# Reading a minibinder interface, mutant by mutant

A phenylalanine stands out on one of the target's helices, an aromatic ring in a region rich in leucine and isoleucine. The target is the uncharacterized protein y4bD/y4pK of Sinorhizobium fredii, or possibly one domain of it.

Target sequence: MRIEFEVTHPFHPWRGQRFVLSTRKQNWGEDRVMFYDADGRLRSLLASWTDVAAPDVFIQIAAGRSFVRPDDLATLAALIEQIERSHGG

The starting design is a helical minibinder of 76 residues: SEEDERLLKEGKEIFRKFIEVVNSKLSKEEKLDKMLKYLRQMLDLAEKSIGSPDVLNILGRVLIVMLEIYIFIQNQ

Modelled complex:
């Protein structure tokens, strides 16, 4: 089965180009795709720079939201404490 | 950094467990009780991450989403 992917990183020189997936390495701490470029050389990219990975839902959920500062965290803590009091009560 | 990776890995596990509860066949009351415990765990982790601004930002944003889901289920 032939699997293709597109490079999606907005600033990568290969953005928008498609390659044939050779293998995918999902090692501890990294998720990479291996492929042969137009010259036949073996290359790798982070899977997150391509459309081959389902988006990491955890990271995707964080994307596009306002920056959370320590003061914002104090506000969230107060809300959770209020919920805990009313839930237990 | 290695500390950042560890904190994020822990946050992903808490979030995975939270979503598992959301999608479970538990009663509304049981879901809300378990979800609140994971909300507390994520908050505690975010507080530990204050020294790691990029981690704090990610965990805080996820915490907001978890709260939104909690409130949505509470209001069903």
């Amino acid at each position: 089965m032939r699997i293709e992917f597109e490079v999606t990183h907005p600033f990568h020189p290969w953005r928008g180009q498609r390659f044939v997936l050779s293998t995918r390495k999902q090692n501890w701490g990294e998720d990479r795709v291996m492929f042969y470029d137009a010259d036949g050389r073996l290359r790798s990219l982070l899977a997150s720079w391509t459309d081959v990975a389902a988006p990491d839902v955890f990271i995707q959920i964080a994307a596009g939201r306002s920056f959370v500062r320590p003061d914002d965290l104090a506000t969230l803590a107060a809300l959770i404490e209020q919920i805990e009091r009313s839930h237990g009560g | 950094s290695e500390e950042d990776e560890r904190l994020l890995k822990e946050g992903k596990e808490i979030f995975r467990k939270f979503i598992e509860v959301v999608n479970s066949k538990l009663s509304k009351e049981e879901k809300l009780d378990k979800m609140l415990k994971y909300l507390r765990q994520m908050l505690d982790l975010a507080e530990k991450s204050i020294g790691s601004p990029d981690v704090l930002n990610i965990l805080g944003r996820v915490l907001i989403v978890m709260l939104e889901i909690y409130i949505f289920i509470q209001n069903q």

Every structure and outcome here is a computed prediction, plausible but untested by experiment. Each mutant is compared with its parent, the best design up to that point.

## 1. L43->S

Problem: What happens when L43->S puts a small polar side chain in binder helix 2?

Solution: The mutant ranks about the same, and L43 stays. Neither design can be placed reliably on the target, so contacts offer no explanation.

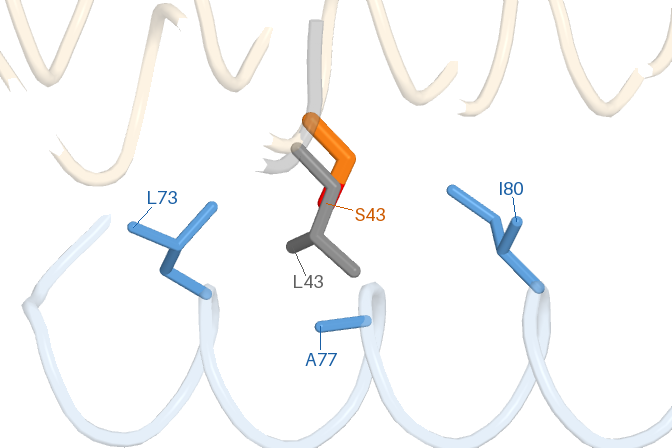
L43->S, with the old side chain in gray, the new one in orange, and target L73, A77 and I80 in blue. In every panel, a dashed line is a polar contact in that particular model; the text counts only contacts that most of the models share.

## 2. L56->E, I58->W and L63->W

Problem: How does binder helix 3 respond to an acid and two large rings, L56->E, I58->W and L63->W?

Solution: Predicted affinity is lower, and all three mutations are dropped. The binding mode remains uncertain, and no single mutation can be blamed.

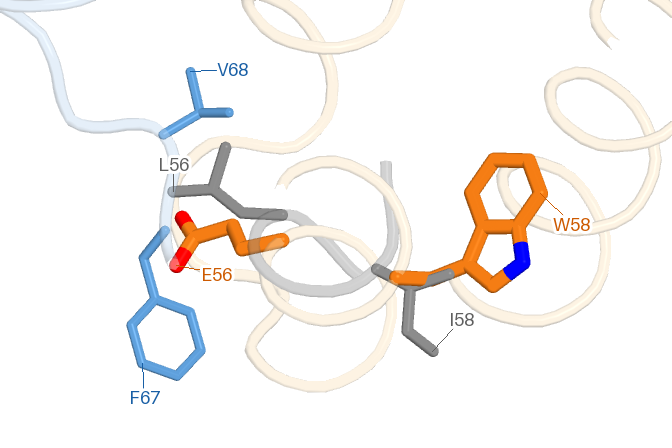
L56->E and I58->W near target F67 and V68, with the old binder laid onto the new pose.

## 3. E5->T

Problem: Does removing a negative charge from binder helix 1 with E5->T matter?

Solution: Predicted affinity is essentially unchanged, so E5 remains. There is still no dependable interface to interpret.

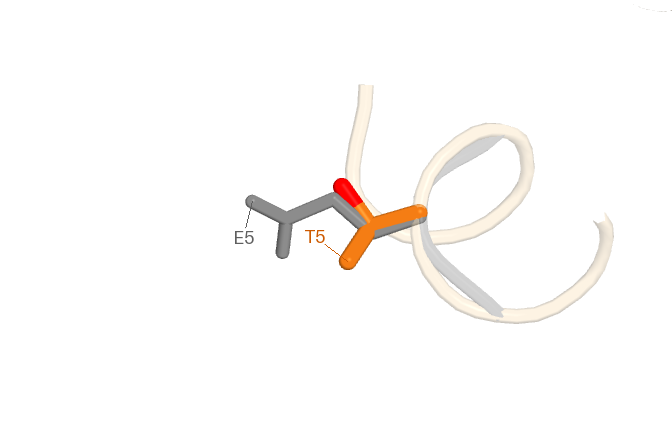
E5->T, with the old binder laid onto the new pose and no target residue close enough to draw.

## 4. R61->N

Problem: R61->N trades a long, positive side chain in binder helix 3 for a short, neutral amide. What follows?

Solution: The mutant is predicted to bind better and becomes the parent. A credible pose now emerges, in which binder N61 rests against target A62 and R65 and hydrogen-bonds to the backbone of target S66. An amide probably suits this loop backbone, whereas arginine may have been crowded or repelled by target R65.

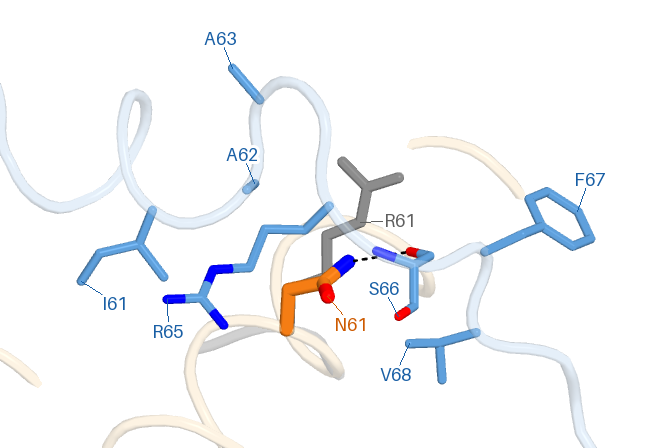
R61->N among target I61, A62, R65, S66, F67 and V68.

## 5. I71->F

Problem: What does I71->F, an aromatic ring late in binder helix 3, do?

Solution: It ranks about level with the parent and is not kept. Binder I71 has no lasting partner, while F71 reaches target L79 and I83. Losses elsewhere may offset this, including the contacts of binder I50 with target L73 and binder L67 with target I80.

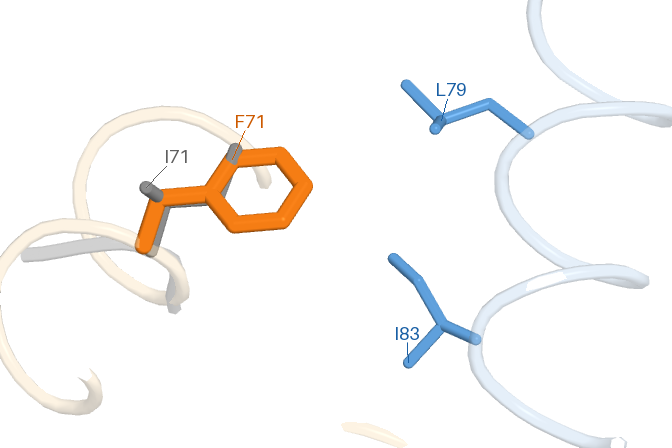
I71->F beside target L79 and I83.

## 6. M42->W

Problem: How does M42->W, from a flexible chain to a rigid ring in binder helix 2, fare?

Solution: The mutant is inferior by the score, so M42 stays. The methionine only grazes target F58, yet with tryptophan the pose becomes uncertain. A light contact apparently need not mean spare room.

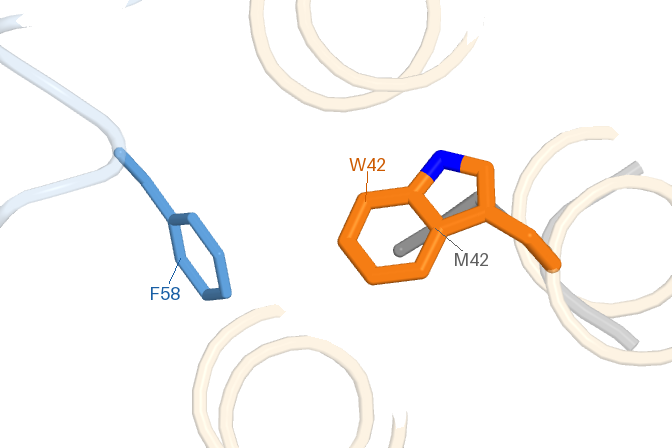
M42->W beside target F58.

## 7. L43->V

Problem: L43->V keeps this position in binder helix 2 hydrophobic but shortens it. Does length matter?

Solution: Predicted affinity is lower, and leucine is retained. Binder L43 spans target L73, A77 and I80, while valine misses L73, so reach seems to count. Serine's earlier lack of effect probably reflects a parent with no settled interface to lose.

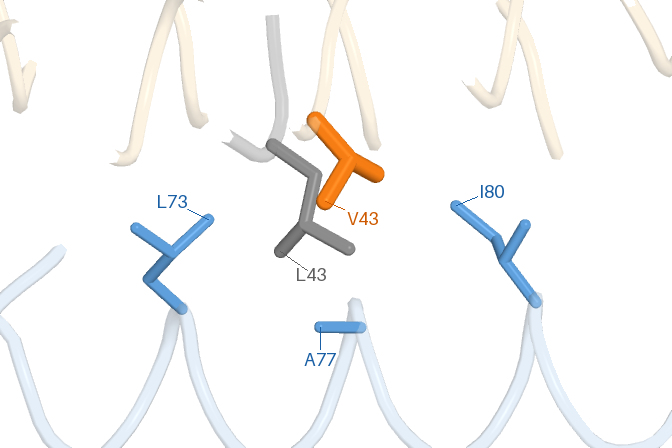
L43->V facing target L73, A77 and I80.

## 8. K12->W

Problem: What comes of exchanging charge for aromatic surface with K12->W in binder helix 1?

Solution: The mutant ranks worse and is set aside. Binder K12 forms a salt bridge with target D56 while lying against target F58. Tryptophan touches target A54 and F58 but cannot pair with the acid, which likely costs more than the added packing returns.

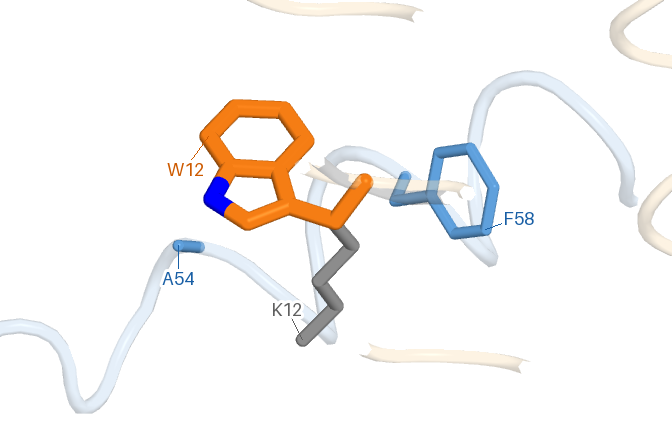
K12->W near target A54 and F58, with the old binder laid onto the new pose.

## 9. L39->A, V62->A and I71->F

Problem: What if L39->A in binder helix 2 joins V62->A and I71->F in helix 3?

Solution: The combination is superior by the score, and all three mutations carry forward. Binder A39 skims target I80, as leucine does, and binder A62 preserves valine's contacts with target F58 and I61. Binder F71 again meets target L79 and I83, and binder L56 picks up target L73.

I71->F alone makes no clear difference, so at least one alanine seems to matter, perhaps by letting the helices settle together. Their shares cannot be separated.

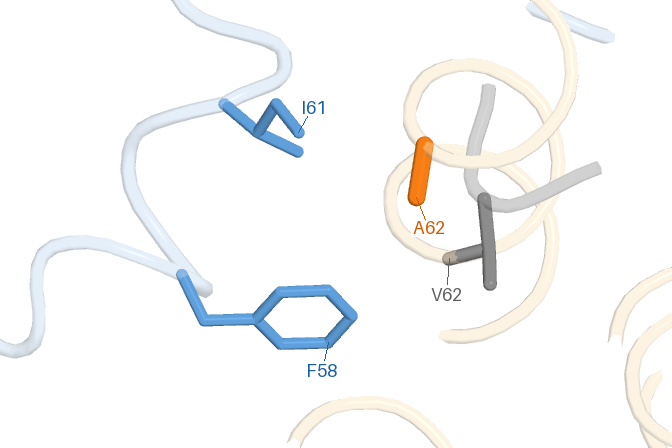
V62->A beside target F58 and I61.

## 10. L56->F

Problem: How does a larger hydrophobic residue, L56->F, perform near the start of binder helix 3?

Solution: It is predicted to bind far worse, and L56 stays. The ring keeps leucine's contacts with target R69, P70 and L73 and adds target V68. However, binder I50 loses target L73, and binder N61 loses its hydrogen bond to target R65. The added bulk may disturb the surrounding fit.

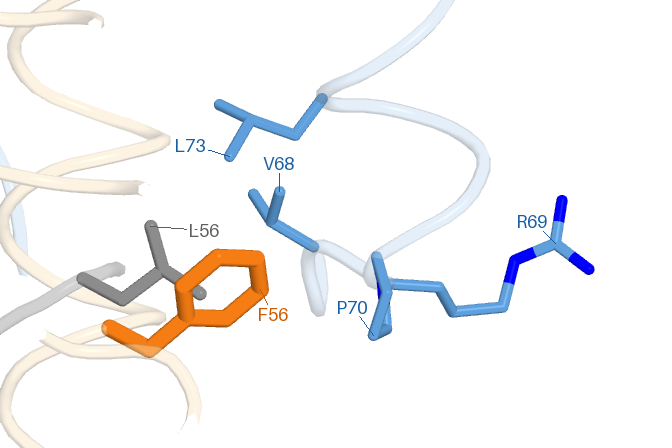
L56->F against target V68, R69, P70 and L73.

## 11. V65->E

Problem: What is the effect of V65->E, a negative charge midway along binder helix 3?

Solution: The mutant ranks worse and is discarded. Binder V65 sits against target I61. With glutamate the binder shifts, hydrogen-bonding instead to target R32 and the backbone of target L45, and binder K12 leaves target D56 and F58. The charge probably fits poorly on the original nonpolar patch.

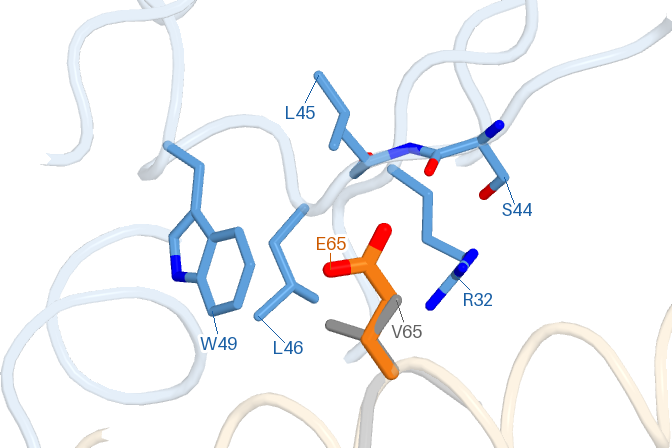
V65->E near target R32, S44, L45, L46 and W49, with the old binder laid onto the new pose.

## 12. R6->Y

Problem: Does R6->Y, early in binder helix 1, change anything?

Solution: Predicted affinity is slightly higher, and this mutant becomes the parent. Neither side chain touches the target consistently, so contacts do not explain the small gain.

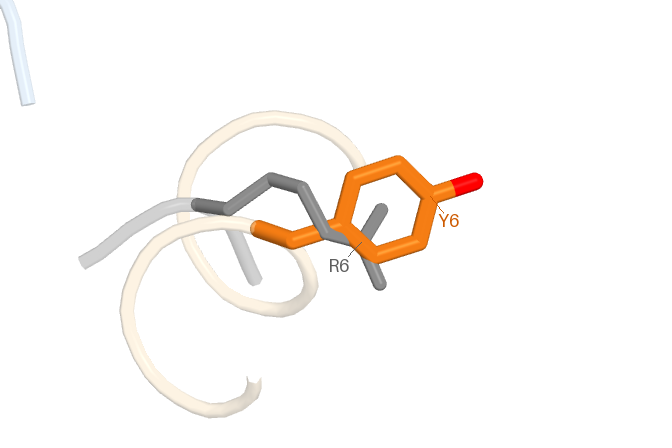
R6->Y, with no target residue close enough to draw.

## 13. N61->D

Problem: N61->D in binder helix 3 keeps the shape but turns an amide into an acid. How does it compare?

Solution: It ranks far worse, so N61 remains. Aspartate keeps the hydrogen bond to the backbone of target S66 and also bonds to that serine's side chain. Yet it loses asparagine's packing and hydrogen bond with target R65, and binder E68 loses its salt bridge to the same arginine. Hydrogen-bond geometry seems to matter more here than opposite charge.

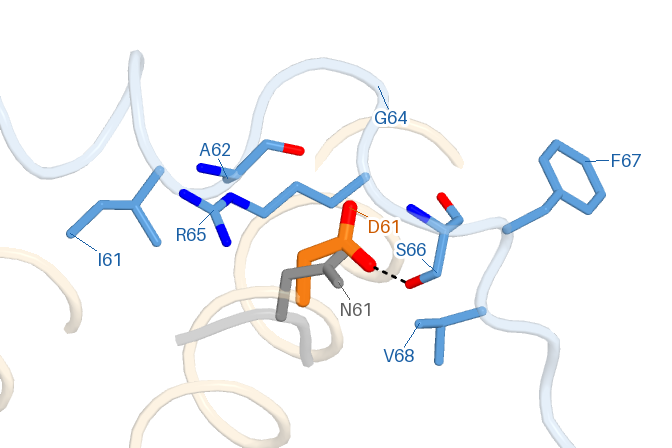
N61->D among target A62, G64, R65, S66 and F67.

## 14. G60->I

Problem: What happens when G60->I gives the glycine in binder helix 3 a branched side chain?

Solution: Predicted affinity is much lower, and glycine stays. Binder G60 only brushes target V68 and L76. Isoleucine presses on target V68 and L73, while binder A46 loses target L73 and binder L56 loses target R69. It plausibly acts as a wedge.

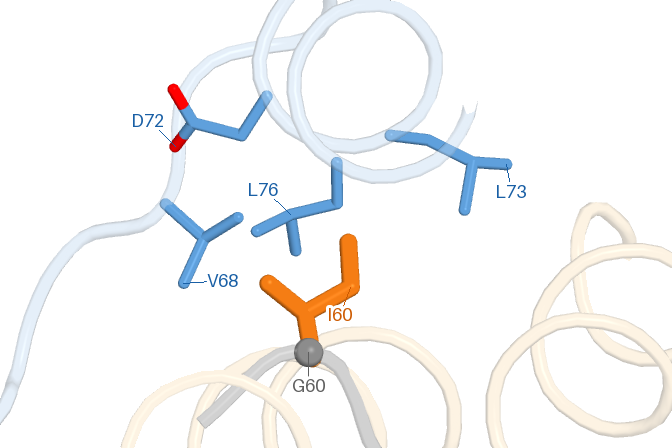
G60->I facing target V68, D72, L73 and L76.

## 15. G60->F

Problem: How does a flat ring, G60->F, fare at the same position?

Solution: This mutant is also far inferior by the score and is dropped. The ring contacts target V68, D72, L73 and L76, but binder A46 again loses target L73, and binder L56 parts from target R69 and P70. Together, the two mutants suggest that close approach needs a very small residue here.

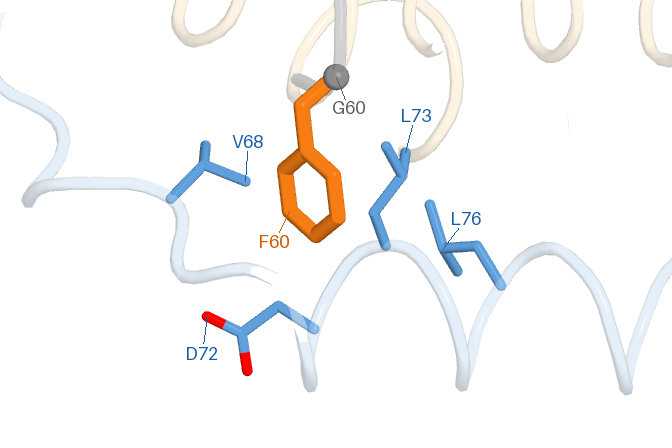
G60->F facing target V68, D72, L73 and L76.

## 16. E68->T

Problem: What does E68->T, from an acid to a short neutral side chain in binder helix 3, bring?

Solution: The mutant is predicted to bind worse, so E68 is kept. Glutamate forms a salt bridge with target R65, whereas threonine finds no stable partner. Binder N61 also loses its hydrogen bond to that arginine, suggesting that the bridge helps hold it in place.

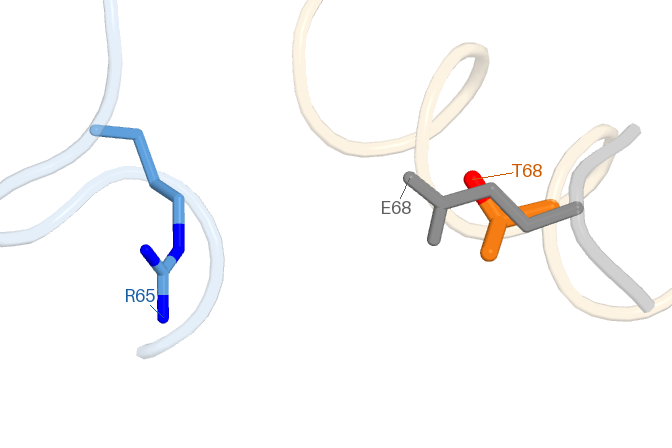
E68->T beside target R65.

## What this target wants from a binder

The best design is mutant 12, carrying R6->Y, L39->A, R61->N, V62->A and I71->F. It ranks far better than the start, and its interface is modelled with moderate confidence.

Final sequence: SEEDEYLLKEGKEIFRKFIEVVNSKLSKEEKLDKMLKYARQMLDLAEKSIGSPDVLNILGNALIVMLEIYFFIQNQ

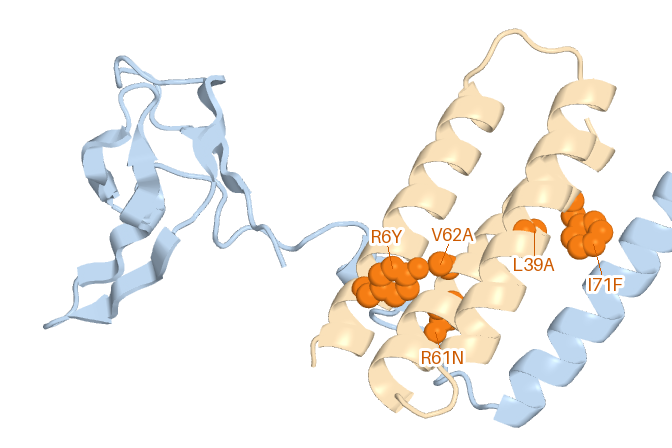
The final complex, with the target in pale blue, the binder in pale orange and the side chains that differ from the start as orange spheres.

The predictions favor a closely fitted hydrophobic face. Binder F15, M42, I58, L59, A62 and V65 cover the patch around target F58 and I61. Binder L36, L43, L63, I64, L67, Y70 and F71 line the target helix from L73 to H87. Leucine is preferred over valine at binder position 43 and over phenylalanine at 56, and glycine is preferred at 60.

They also favor specific polar partners. Binder position 61 wants a neutral amide for target R65 and the S66 backbone, position 68 an acid for target R65, and position 12 a lysine for target D56 and F58. Binder R40 pairs with target E84 and binder D33 with target H87, though no mutant tests either.

The predictions argue against bulky replacements at binder positions 12, 42, 56 and 60, against arginine or aspartate at 61, and against an acid at 65. On this target, a new contact seldom makes up for disturbing the ones around it.